The target is a transcription factor zinc-finger domain-containing protein from unclassified Elusimicrobiota.

Target sequence, possibly a single domain of that protein: MAHCPKCRVIELEEFDSEKGIKLDQCPECGGRWFDMGELEKSSAHPEKVAQAKIDGPLRPRETDRNCPRCDRAMLNAGFISEFLRADLCQDGHGLWLDKHELHLVDKLLAE

Starting antibody Fv, numbered sequentially along each chain: VH: QVQLVQSGGGLVQPGGSLRVSCAASGFTDSDHKLDWVRQAPGKGFEWVGRSRYISDKWTTEYAASVRGRFTISRHTSEDLLYLELNTVKTEDTAVYFCARELKVPTRLGLSTRGFDIWGQGTMVTVSS VL: DIQMTQSPSSVSASVGDRVIITCRASQGIENFLAWYQQKPGRAPRLLIYDASTLQSGVPSRFSGRGSGTEFTLTINSLQPEDFATYYCQQDHKRLYTFGGGTKVEIK

Modelled complex:
């Protein structure tokens, strides 16, 4: 069972995105988990997402939020921009974006 | 030389309390991750709990079998780890080990894999 | 909790024999599996992590294989110092769990 990194006890719910990709979302806080490769497939600008992965995490800090796949503490870091914060699984299972950051991702990637 | 040296333990009656200690020496990193693992006589291992430095504070986690009865704490030097066993039961009879989680590099940072350094073990016997 | 089941519980073998120990997980654990050797009265020694990566200082006669739910430890030419009990451990989830052990005894 995968739990929301932010809400802890709330289980993530799988849903089908508009692009036909199965994603995990917290029904309480609205944040989303993207397994490896899913953010690229969900984005209008997959090349910018790919470049952010090459550039690596910006101003990283270990947090008490756990990866929904392996339960290890994640790395909070700038992703695409140092002001867009994601929680990254250090073993590469994926990344978490709070609901607020989801809206910012769409805005930043549009330009 | 890196090592974990344990002390404490012994005989305790059911419902009683005692403390087991673990001293880390020779470590070069300040955030080494230490766990308690126990082994009942003639049996396998059971993970007991851990102490971790995350988000600028020390946190603890416990197995369900000991939650609410055992306490993990750190000495002010941060090189001394304690396990306090309270309200003990005969099922708590075991050799208690402290162990360090192996840190391995990953593309994004560090992760942990098993336990690469173990203390020598401390016997705790719970008997009426 | 993820249950780890080892087999066999014991094996009698001679120096030079090949020994294979199996570990099964109750759910997928990817490659997050470690193997330990323990001699009586001693702490365990880490042999293998990530299912197949040898820890520094461990002889190459030890090898590990597997992913998902089934894993094996192989000792390719048993030496006198290899008579011990071997344990697997999953570290896929934070509530670490261990197999019941396999005792390797002199025949």
């Amino acid at each position: 069972m995968a739990h929301c990194p932010k809400c802890r006890v709330i289980e993530l719910e799988e849903f089908d995105s508009e692009k036909g990709i199965k994603l995990d979302q917290c029904p309480e806080c609205g944040g989303r988990w993207f397994d490896m490769g899913e953010l690229e497939k969900s984005s209008a600008h997959p090349e910018k997402v790919a470049q952010a992965k090459i550039d690596g995490p910006l101003r990283p800090r270990e947090t008490d939020r756990n990866c929904p796949r392996c339960d290890r503490a994640m790395l909070n870091a700038g992703f695409i921009s140092e002001f867009l914060r994601a929680d990254l699984c250090q073993d590469g299972h994926g990344l978490w974006l709070d609901k607020h950051e989801l809206h910012l991702v769409d805005k930043l990637l549009a330009e | 030389q890196v090592q974990l040296v344990q002390s404490g333990g012994g005989l305790v009656q059911p419902g009683g309390s005692l403390r087991v200690s673990c001293a880390a020496s020779g470590f070069t990193d300040s955030d080494h991750k230490l766990d308690w693992v126990r082994q009942a006589p003639g049996k396998g291992f059971e993970w007991v709990g851990r102490s971790r430095y995350i988000s600028d504070k020390w946190t603890t986690e416990y197995a369900a079998s000991v939650r609410g009865r055992f306490t993990i704490s750190r000495h002010t030097s941060e090189d001394l780890l304690y396990l306090e066993l309270n309200t003990v039961k005969t099922e708590d009879t075991a050799v208690y080990f402290c162990a360090r989680e192996l840190k391995v590099p990953t593309r994004l940072g560090l992760s942990t894999r098993g336990f690469d350094i173990w203390g020598q073990g401390t016997m705790v016997t719970v008997s009426s | 909790d993820i249950q780890m089941t080892q087999s066999p519980s014991s094996v009698s073998a001679s120096v030079g024999d090949r020994v294979i120990i199996t570990c099964r997980a109750s759910q997928g654990i990817e490659n997050f599996l470690a193997w330990y050797q323990q001699k009586p009265g001693r702490a365990p020694r880490l042999l293998i992590y990530d299912a197949s990566t040898l820890q520094s200082g461990v002889p190459s006669r030890f090898s590990g294989r597997g992913s998902g739910t089934e894993f094996t430890l192989t000792i390719n030419s048993l030496q006198p110092e290899d008579f011990a009990t071997y344990y697997c451990q999953q570290d896929h989830k934070r509530l670490y769990t261990f197999g019941g052990g396999t005792k390797v005894e002199i025949k």

All structures and binding effects described here are predicted by computation, and none has been measured in a laboratory.

## Mutant 1: heavy-chain L108I

The heavy-chain change L108I, in CDR-H3, is predicted to strengthen binding. Leucine only grazes target P57, L75, L88, C89 and Q90, whereas isoleucine packs against all of these except C89. The two side chains are the same size, but isoleucine branches closer to the backbone, a shape that probably fits this largely hydrophobic patch better. The change is kept.

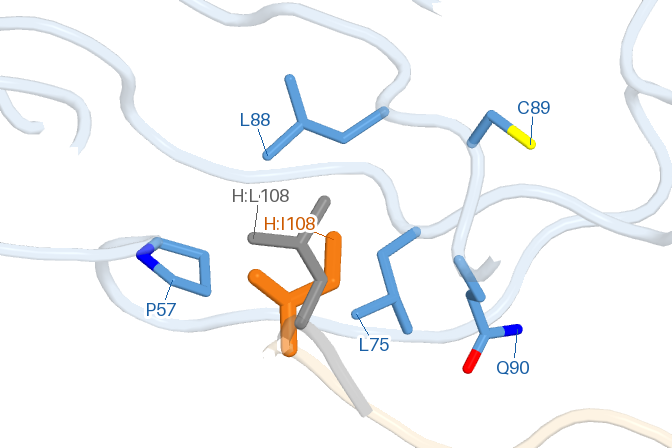
Heavy-chain L108I beside target P57, L75, L88, C89 and Q90, with the old side chain in gray, the new one in orange and target residues in blue. Dashes in these pictures mark polar contacts in a single prediction; the discussion ignores those that don't recur across predictions.

## Mutant 2: heavy-chain I108F

At the same position, heavy-chain I108F is predicted to weaken binding. Phenylalanine gives up the packing against target P57, L75, L88 and Q90 and rests on target G92 instead. Hydrophobicity alone is evidently not enough, and the broad, rigid ring seems unable to settle where isoleucine does. Heavy-chain I108 stays.

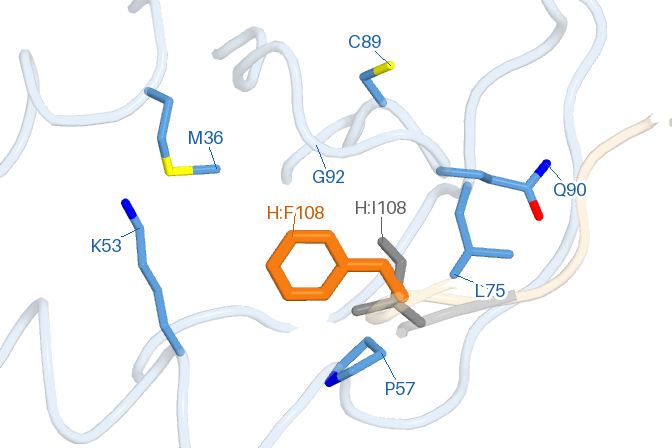
Heavy-chain I108F with nearby target residues, including P57, L75, Q90 and G92.

## Mutant 3: light-chain F32Y

Light-chain F32Y, in CDR-L1, is predicted to stabilize the complex. Phenylalanine packs against target R72, D91 and H93. Tyrosine still lies against R72 and H93, also reaches C70, and forms a hydrogen bond with D91. The likely advantage is its hydroxyl group, which offers the target carboxylate a polar partner while the ring goes on packing. This mutant becomes the best design so far.

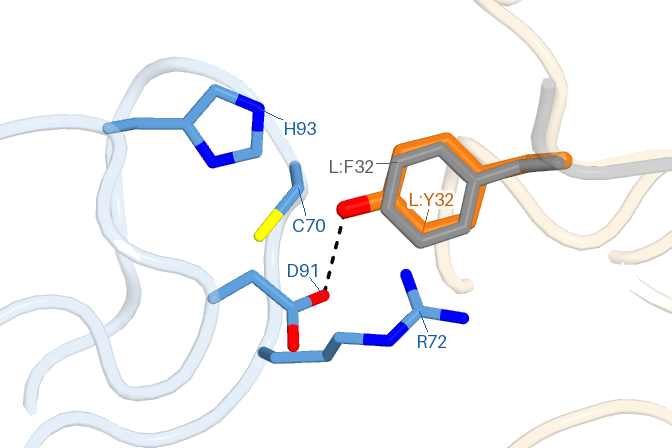
Light-chain F32Y with target C70, R72, D91 and H93.

## Mutant 4: heavy-chain I54G+T112D and light-chain H92S+K93G

Combining heavy-chain I54G+T112D with light-chain H92S+K93G is predicted to destabilize the complex severely. The antibody adopts a different pose. Heavy-chain position 54, stripped of its side chain, no longer packs on target T63 and D64. Heavy-chain T112 has a backbone hydrogen bond to target R72, but D112 bonds to target K107 instead and brings its negative charge close to target E111.

In the light chain, the hydrogen bond from H92 to the target R69 backbone is lost, and S92 meets target H103. Position 93 moves from the fringe of target P68, R69 and D71 to that of K107. No single change can be blamed for the move, and none is kept.

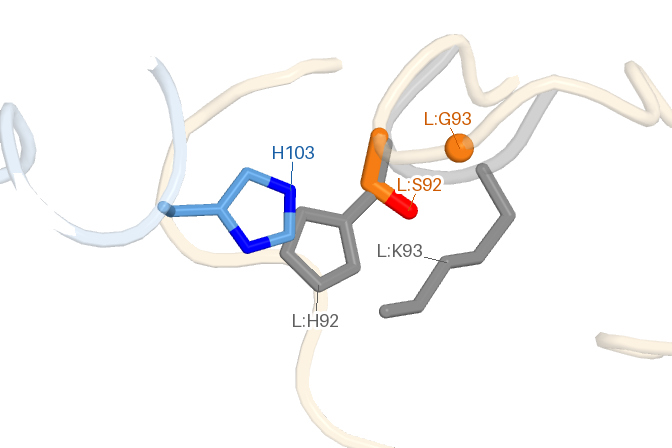
Light-chain H92S+K93G near target H103, with the old binder laid onto the new pose.

## Mutant 5: light-chain T53K

Light-chain T53K, in CDR-L2, is predicted to be harmless, leaving binding about the same. Neither threonine nor lysine makes a lasting contact with the target, so the added charge presumably has nothing to act on. The change is not carried forward.

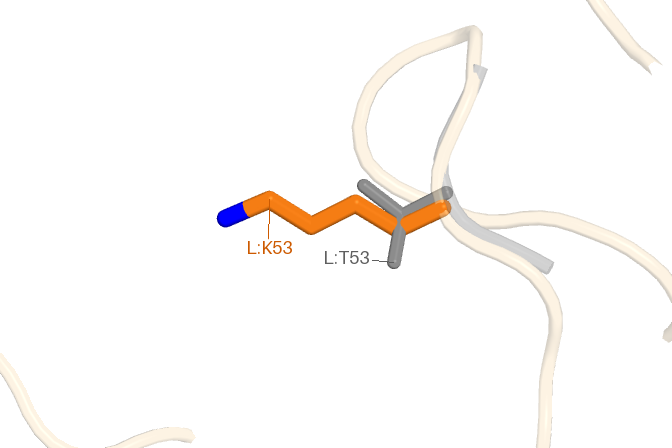
Light-chain T53K, with no target residue close enough to be drawn.

## Mutant 6: heavy-chain T106L+L110M+R113K and light-chain E30D

Heavy-chain T106L+L110M+R113K together with light-chain E30D is predicted to be very harmful. No reliable binding arrangement emerges, so only the old contacts can be described. Heavy-chain T106 and L110 both hydrogen-bond with target Q90, and heavy-chain R113 forms a salt bridge with target D91 despite the like charge of target R72 nearby. Light-chain E30 packs on and hydrogen-bonds to target H93.

Leucine lacks threonine's hydroxyl, while lysine and aspartate preserve charge but alter reach and geometry. Any of these differences could matter, and the set is discarded.

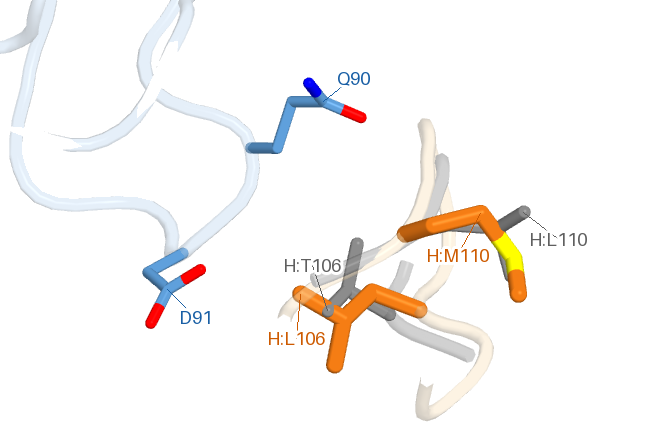
Heavy-chain T106L+L110M with target Q90 and D91.

## Mutant 7: heavy-chain I54L+I108L+D116G and light-chain H92S

Binding is predicted to weaken with heavy-chain I54L+I108L+D116G and light-chain H92S. Heavy-chain L54 preserves the packing on target T63 and D64, and position 116 has no stable target contact before or after. Heavy-chain L108, however, holds only target Q90, letting go of P57, L75 and L88, while light-chain S92 lacks the hydrogen bond to the target R69 backbone. The first mutant suggests that returning to leucine at 108 explains part of the cost, though the other changes may contribute. None is retained.

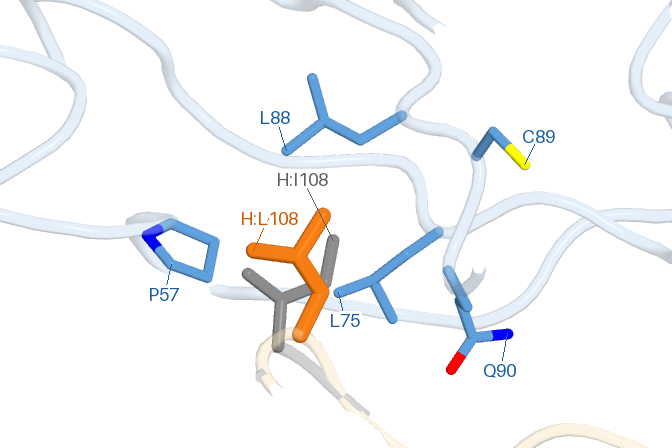
Heavy-chain I108L with target P57, L75, L88, C89 and Q90.

## Mutant 8: heavy-chain K33R+G109L+L110R and light-chain Y32F

The combination of heavy-chain K33R+G109L+L110R and light-chain Y32F is predicted to destabilize the complex greatly. The model cannot place the antibody with confidence. In the best design so far, heavy-chain K33 brushes target E62, G109 lies just beside target Q90, and the L110 backbone bonds to Q90.

Reverting light-chain Y32 removes the hydroxyl available to target D91, but earlier designs dock with phenylalanine there, so this alone is unlikely to explain the result. Added bulk and charge in CDR-H3 may contribute. The mutant is set aside.

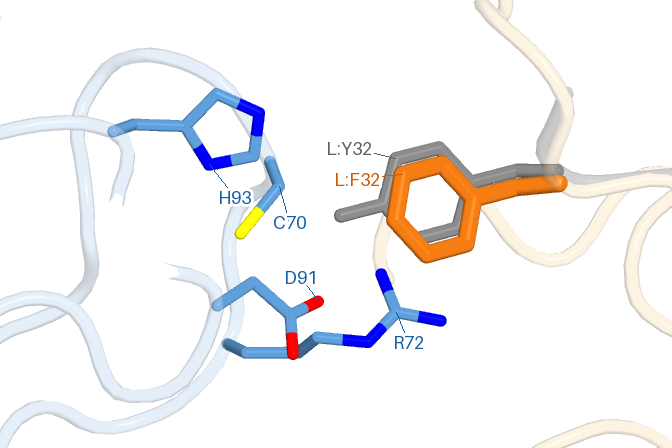
Light-chain Y32F with target C70, R72, D91 and H93, the mutant being laid onto the earlier design's pose.

## Mutant 9: heavy-chain R52H+L110I and light-chain N31K+L95P

Heavy-chain R52H+L110I with light-chain N31K+L95P is predicted to be helpful. The altered residues themselves do little to explain why. Heavy-chain position 52 loses its faint contact with target N66 and A73, I110 keeps the backbone hydrogen bond to target Q90, and light-chain positions 31 and 95 remain without firm target contacts.

The gains appear elsewhere: heavy-chain S55 packs on target T63, light-chain H92 packs on target C70, and light-chain R94 hydrogen-bonds to the target D71 backbone. The changes may adjust how the loops sit, although none can be credited individually. All four enter the best design so far.

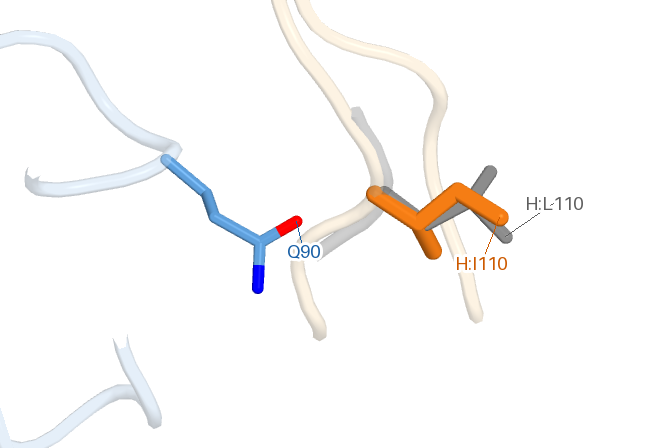
Heavy-chain L110I beside target Q90.

## Mutant 10: heavy-chain G109Q

Heavy-chain G109Q, in CDR-H3, is predicted to weaken binding sharply. Glycine lies lightly against target L75 and Q90, whereas glutamine packs on target F15 and hydrogen-bonds to the backbone of D16. Meanwhile, heavy-chain I108 loses target P57 and L88, and heavy-chain R107 loses its hydrogen bond to the target K53 backbone. The loop probably depends on glycine's small size or backbone flexibility, which also fits the result for the mutant containing G109L. Glycine stays.

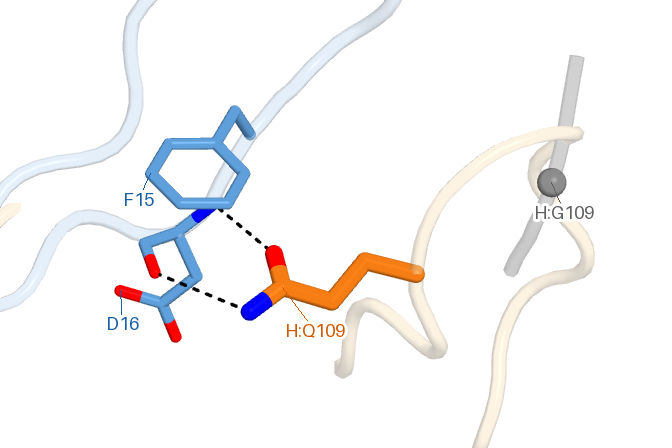
Heavy-chain G109Q near target F15 and D16, with the old binder laid onto the new pose.

## Mutant 11: heavy-chain I108M+I110A+T112Q and light-chain E30H

Heavy-chain I108M+I110A+T112Q plus light-chain E30H is predicted to be strongly harmful. Heavy-chain A110 and Q112 preserve the backbone hydrogen bonds to target Q90 and R72, which need no particular side chain. But heavy-chain M108 retains only target L88 and Q90, and light-chain H30 leaves target H93 for a glancing contact with R69.

Elsewhere, heavy-chain S55, T106 and R107 lose their packing on target T63, packing on Q90 and bond to K53, respectively. New contacts from heavy-chain I54 to target E62 and from S111 to target R72 apparently do not compensate. The changes are dropped.

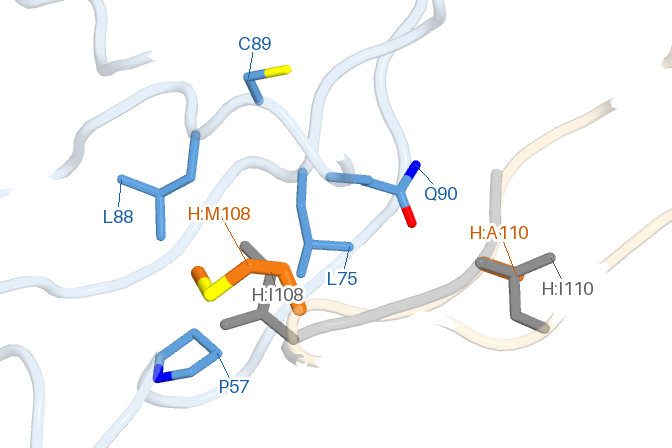
Heavy-chain I108M+I110A with target P57, L75, L88, C89 and Q90.

## Mutant 12: light-chain K93V

In CDR-L3, light-chain K93V is predicted to destabilize the complex substantially. Lysine hydrogen-bonds to the target P68 backbone and packs on target D71. With valine the pose shifts, and this position lies against target I21 and K41. A long side chain ending in a hydrogen-bond donor may help hold the original site, since the mutant containing K93G also moves. Lysine is retained.

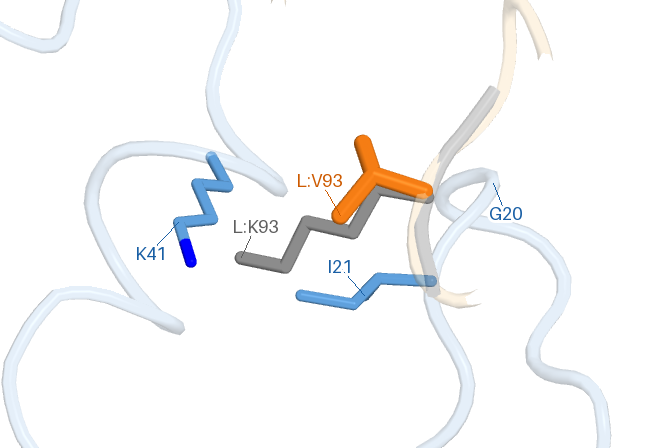
Light-chain K93V near target G20, I21 and K41, with the old binder laid onto the new pose.

## Mutant 13: heavy-chain S55G

Predicted binding is essentially unchanged by heavy-chain S55G, in CDR-H2. Serine packs on target T63, while glycine only skims E62, T63 and D64. The serine contact therefore seems to contribute little. With no clear gain, the change is not adopted.

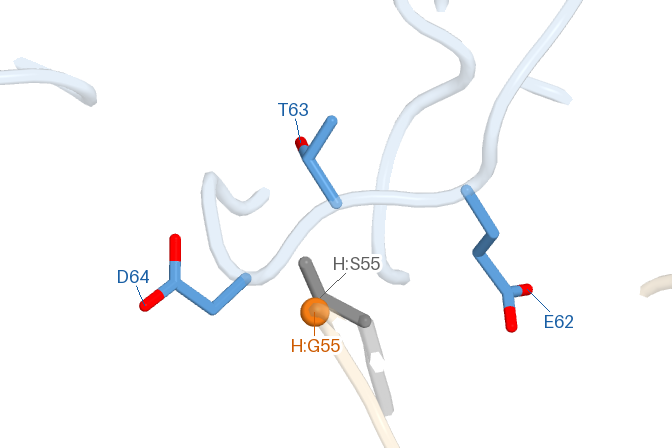
Heavy-chain S55G with target E62, T63 and D64.

## Mutant 14: light-chain E30Y

Light-chain E30Y is predicted to weaken binding drastically, and no dependable pose is found. Glutamate both packs on and hydrogen-bonds to target H93. Its reach and carboxylate together probably suit that histidine, as the mutants with shorter aspartate or with histidine also fare poorly, albeit alongside other changes. Glutamate stays.

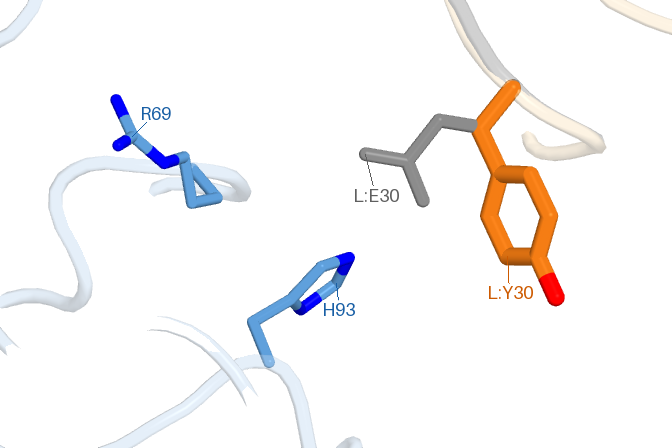
Light-chain E30Y with target R69 and H93, the mutant being laid onto the earlier design's pose.

## What the target favors

The best design overall is mutant 9, carrying heavy-chain R52H+L108I+L110I and light-chain N31K+F32Y+L95P. It is predicted to bind far more strongly than the starting antibody, with a confidently modelled interface.

Final sequence: VH: QVQLVQSGGGLVQPGGSLRVSCAASGFTDSDHKLDWVRQAPGKGFEWVGRSHYISDKWTTEYAASVRGRFTISRHTSEDLLYLELNTVKTEDTAVYFCARELKVPTRIGISTRGFDIWGQGTMVTVSS VL: DIQMTQSPSSVSASVGDRVIITCRASQGIEKYLAWYQQKPGRAPRLLIYDASTLQSGVPSRFSGRGSGTEFTLTINSLQPEDFATYYCQQDHKRPYTFGGGTKVEIK

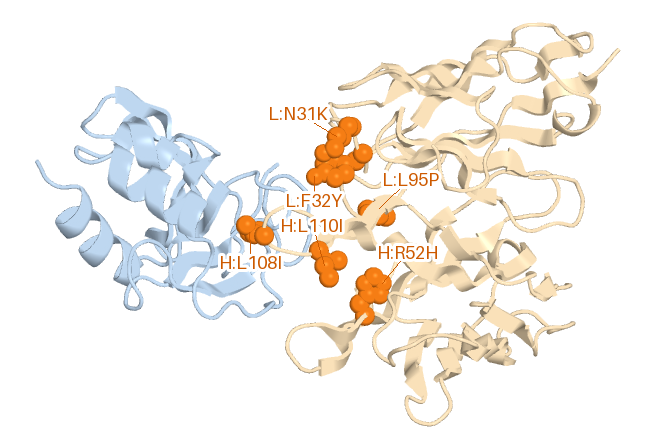
The final complex, with the target in pale blue, the binder in pale orange and side chains that differ from the start as orange spheres.

The predictions favor isoleucine at heavy-chain 108, against target P57, L75, L88 and Q90, with glycine beside it at 109. They favor tyrosine at light-chain 32 for target D91, glutamate at light-chain 30 for target H93, and lysine at light-chain 93 for target P68 and D71.

Around these lies a polar network whose members are not tested singly. Heavy-chain T106 and the I110 backbone engage target Q90, while heavy-chain S111 and R113 engage target D91. Target R72 pairs with light-chain D91 and the heavy-chain T112 backbone, and light-chain H92 and R94 hold the target backbone at R69 and D71. At the edge, heavy-chain I54 and K57 meet target D64, and heavy-chain S55 appears dispensable.

The predictions argue against a large aromatic ring at heavy-chain 108, added bulk at heavy-chain 109, and short nonpolar or bulky aromatic replacements for light-chain K93 and E30, respectively. The contacts such changes create elsewhere on the target are not predicted to repay those they disturb.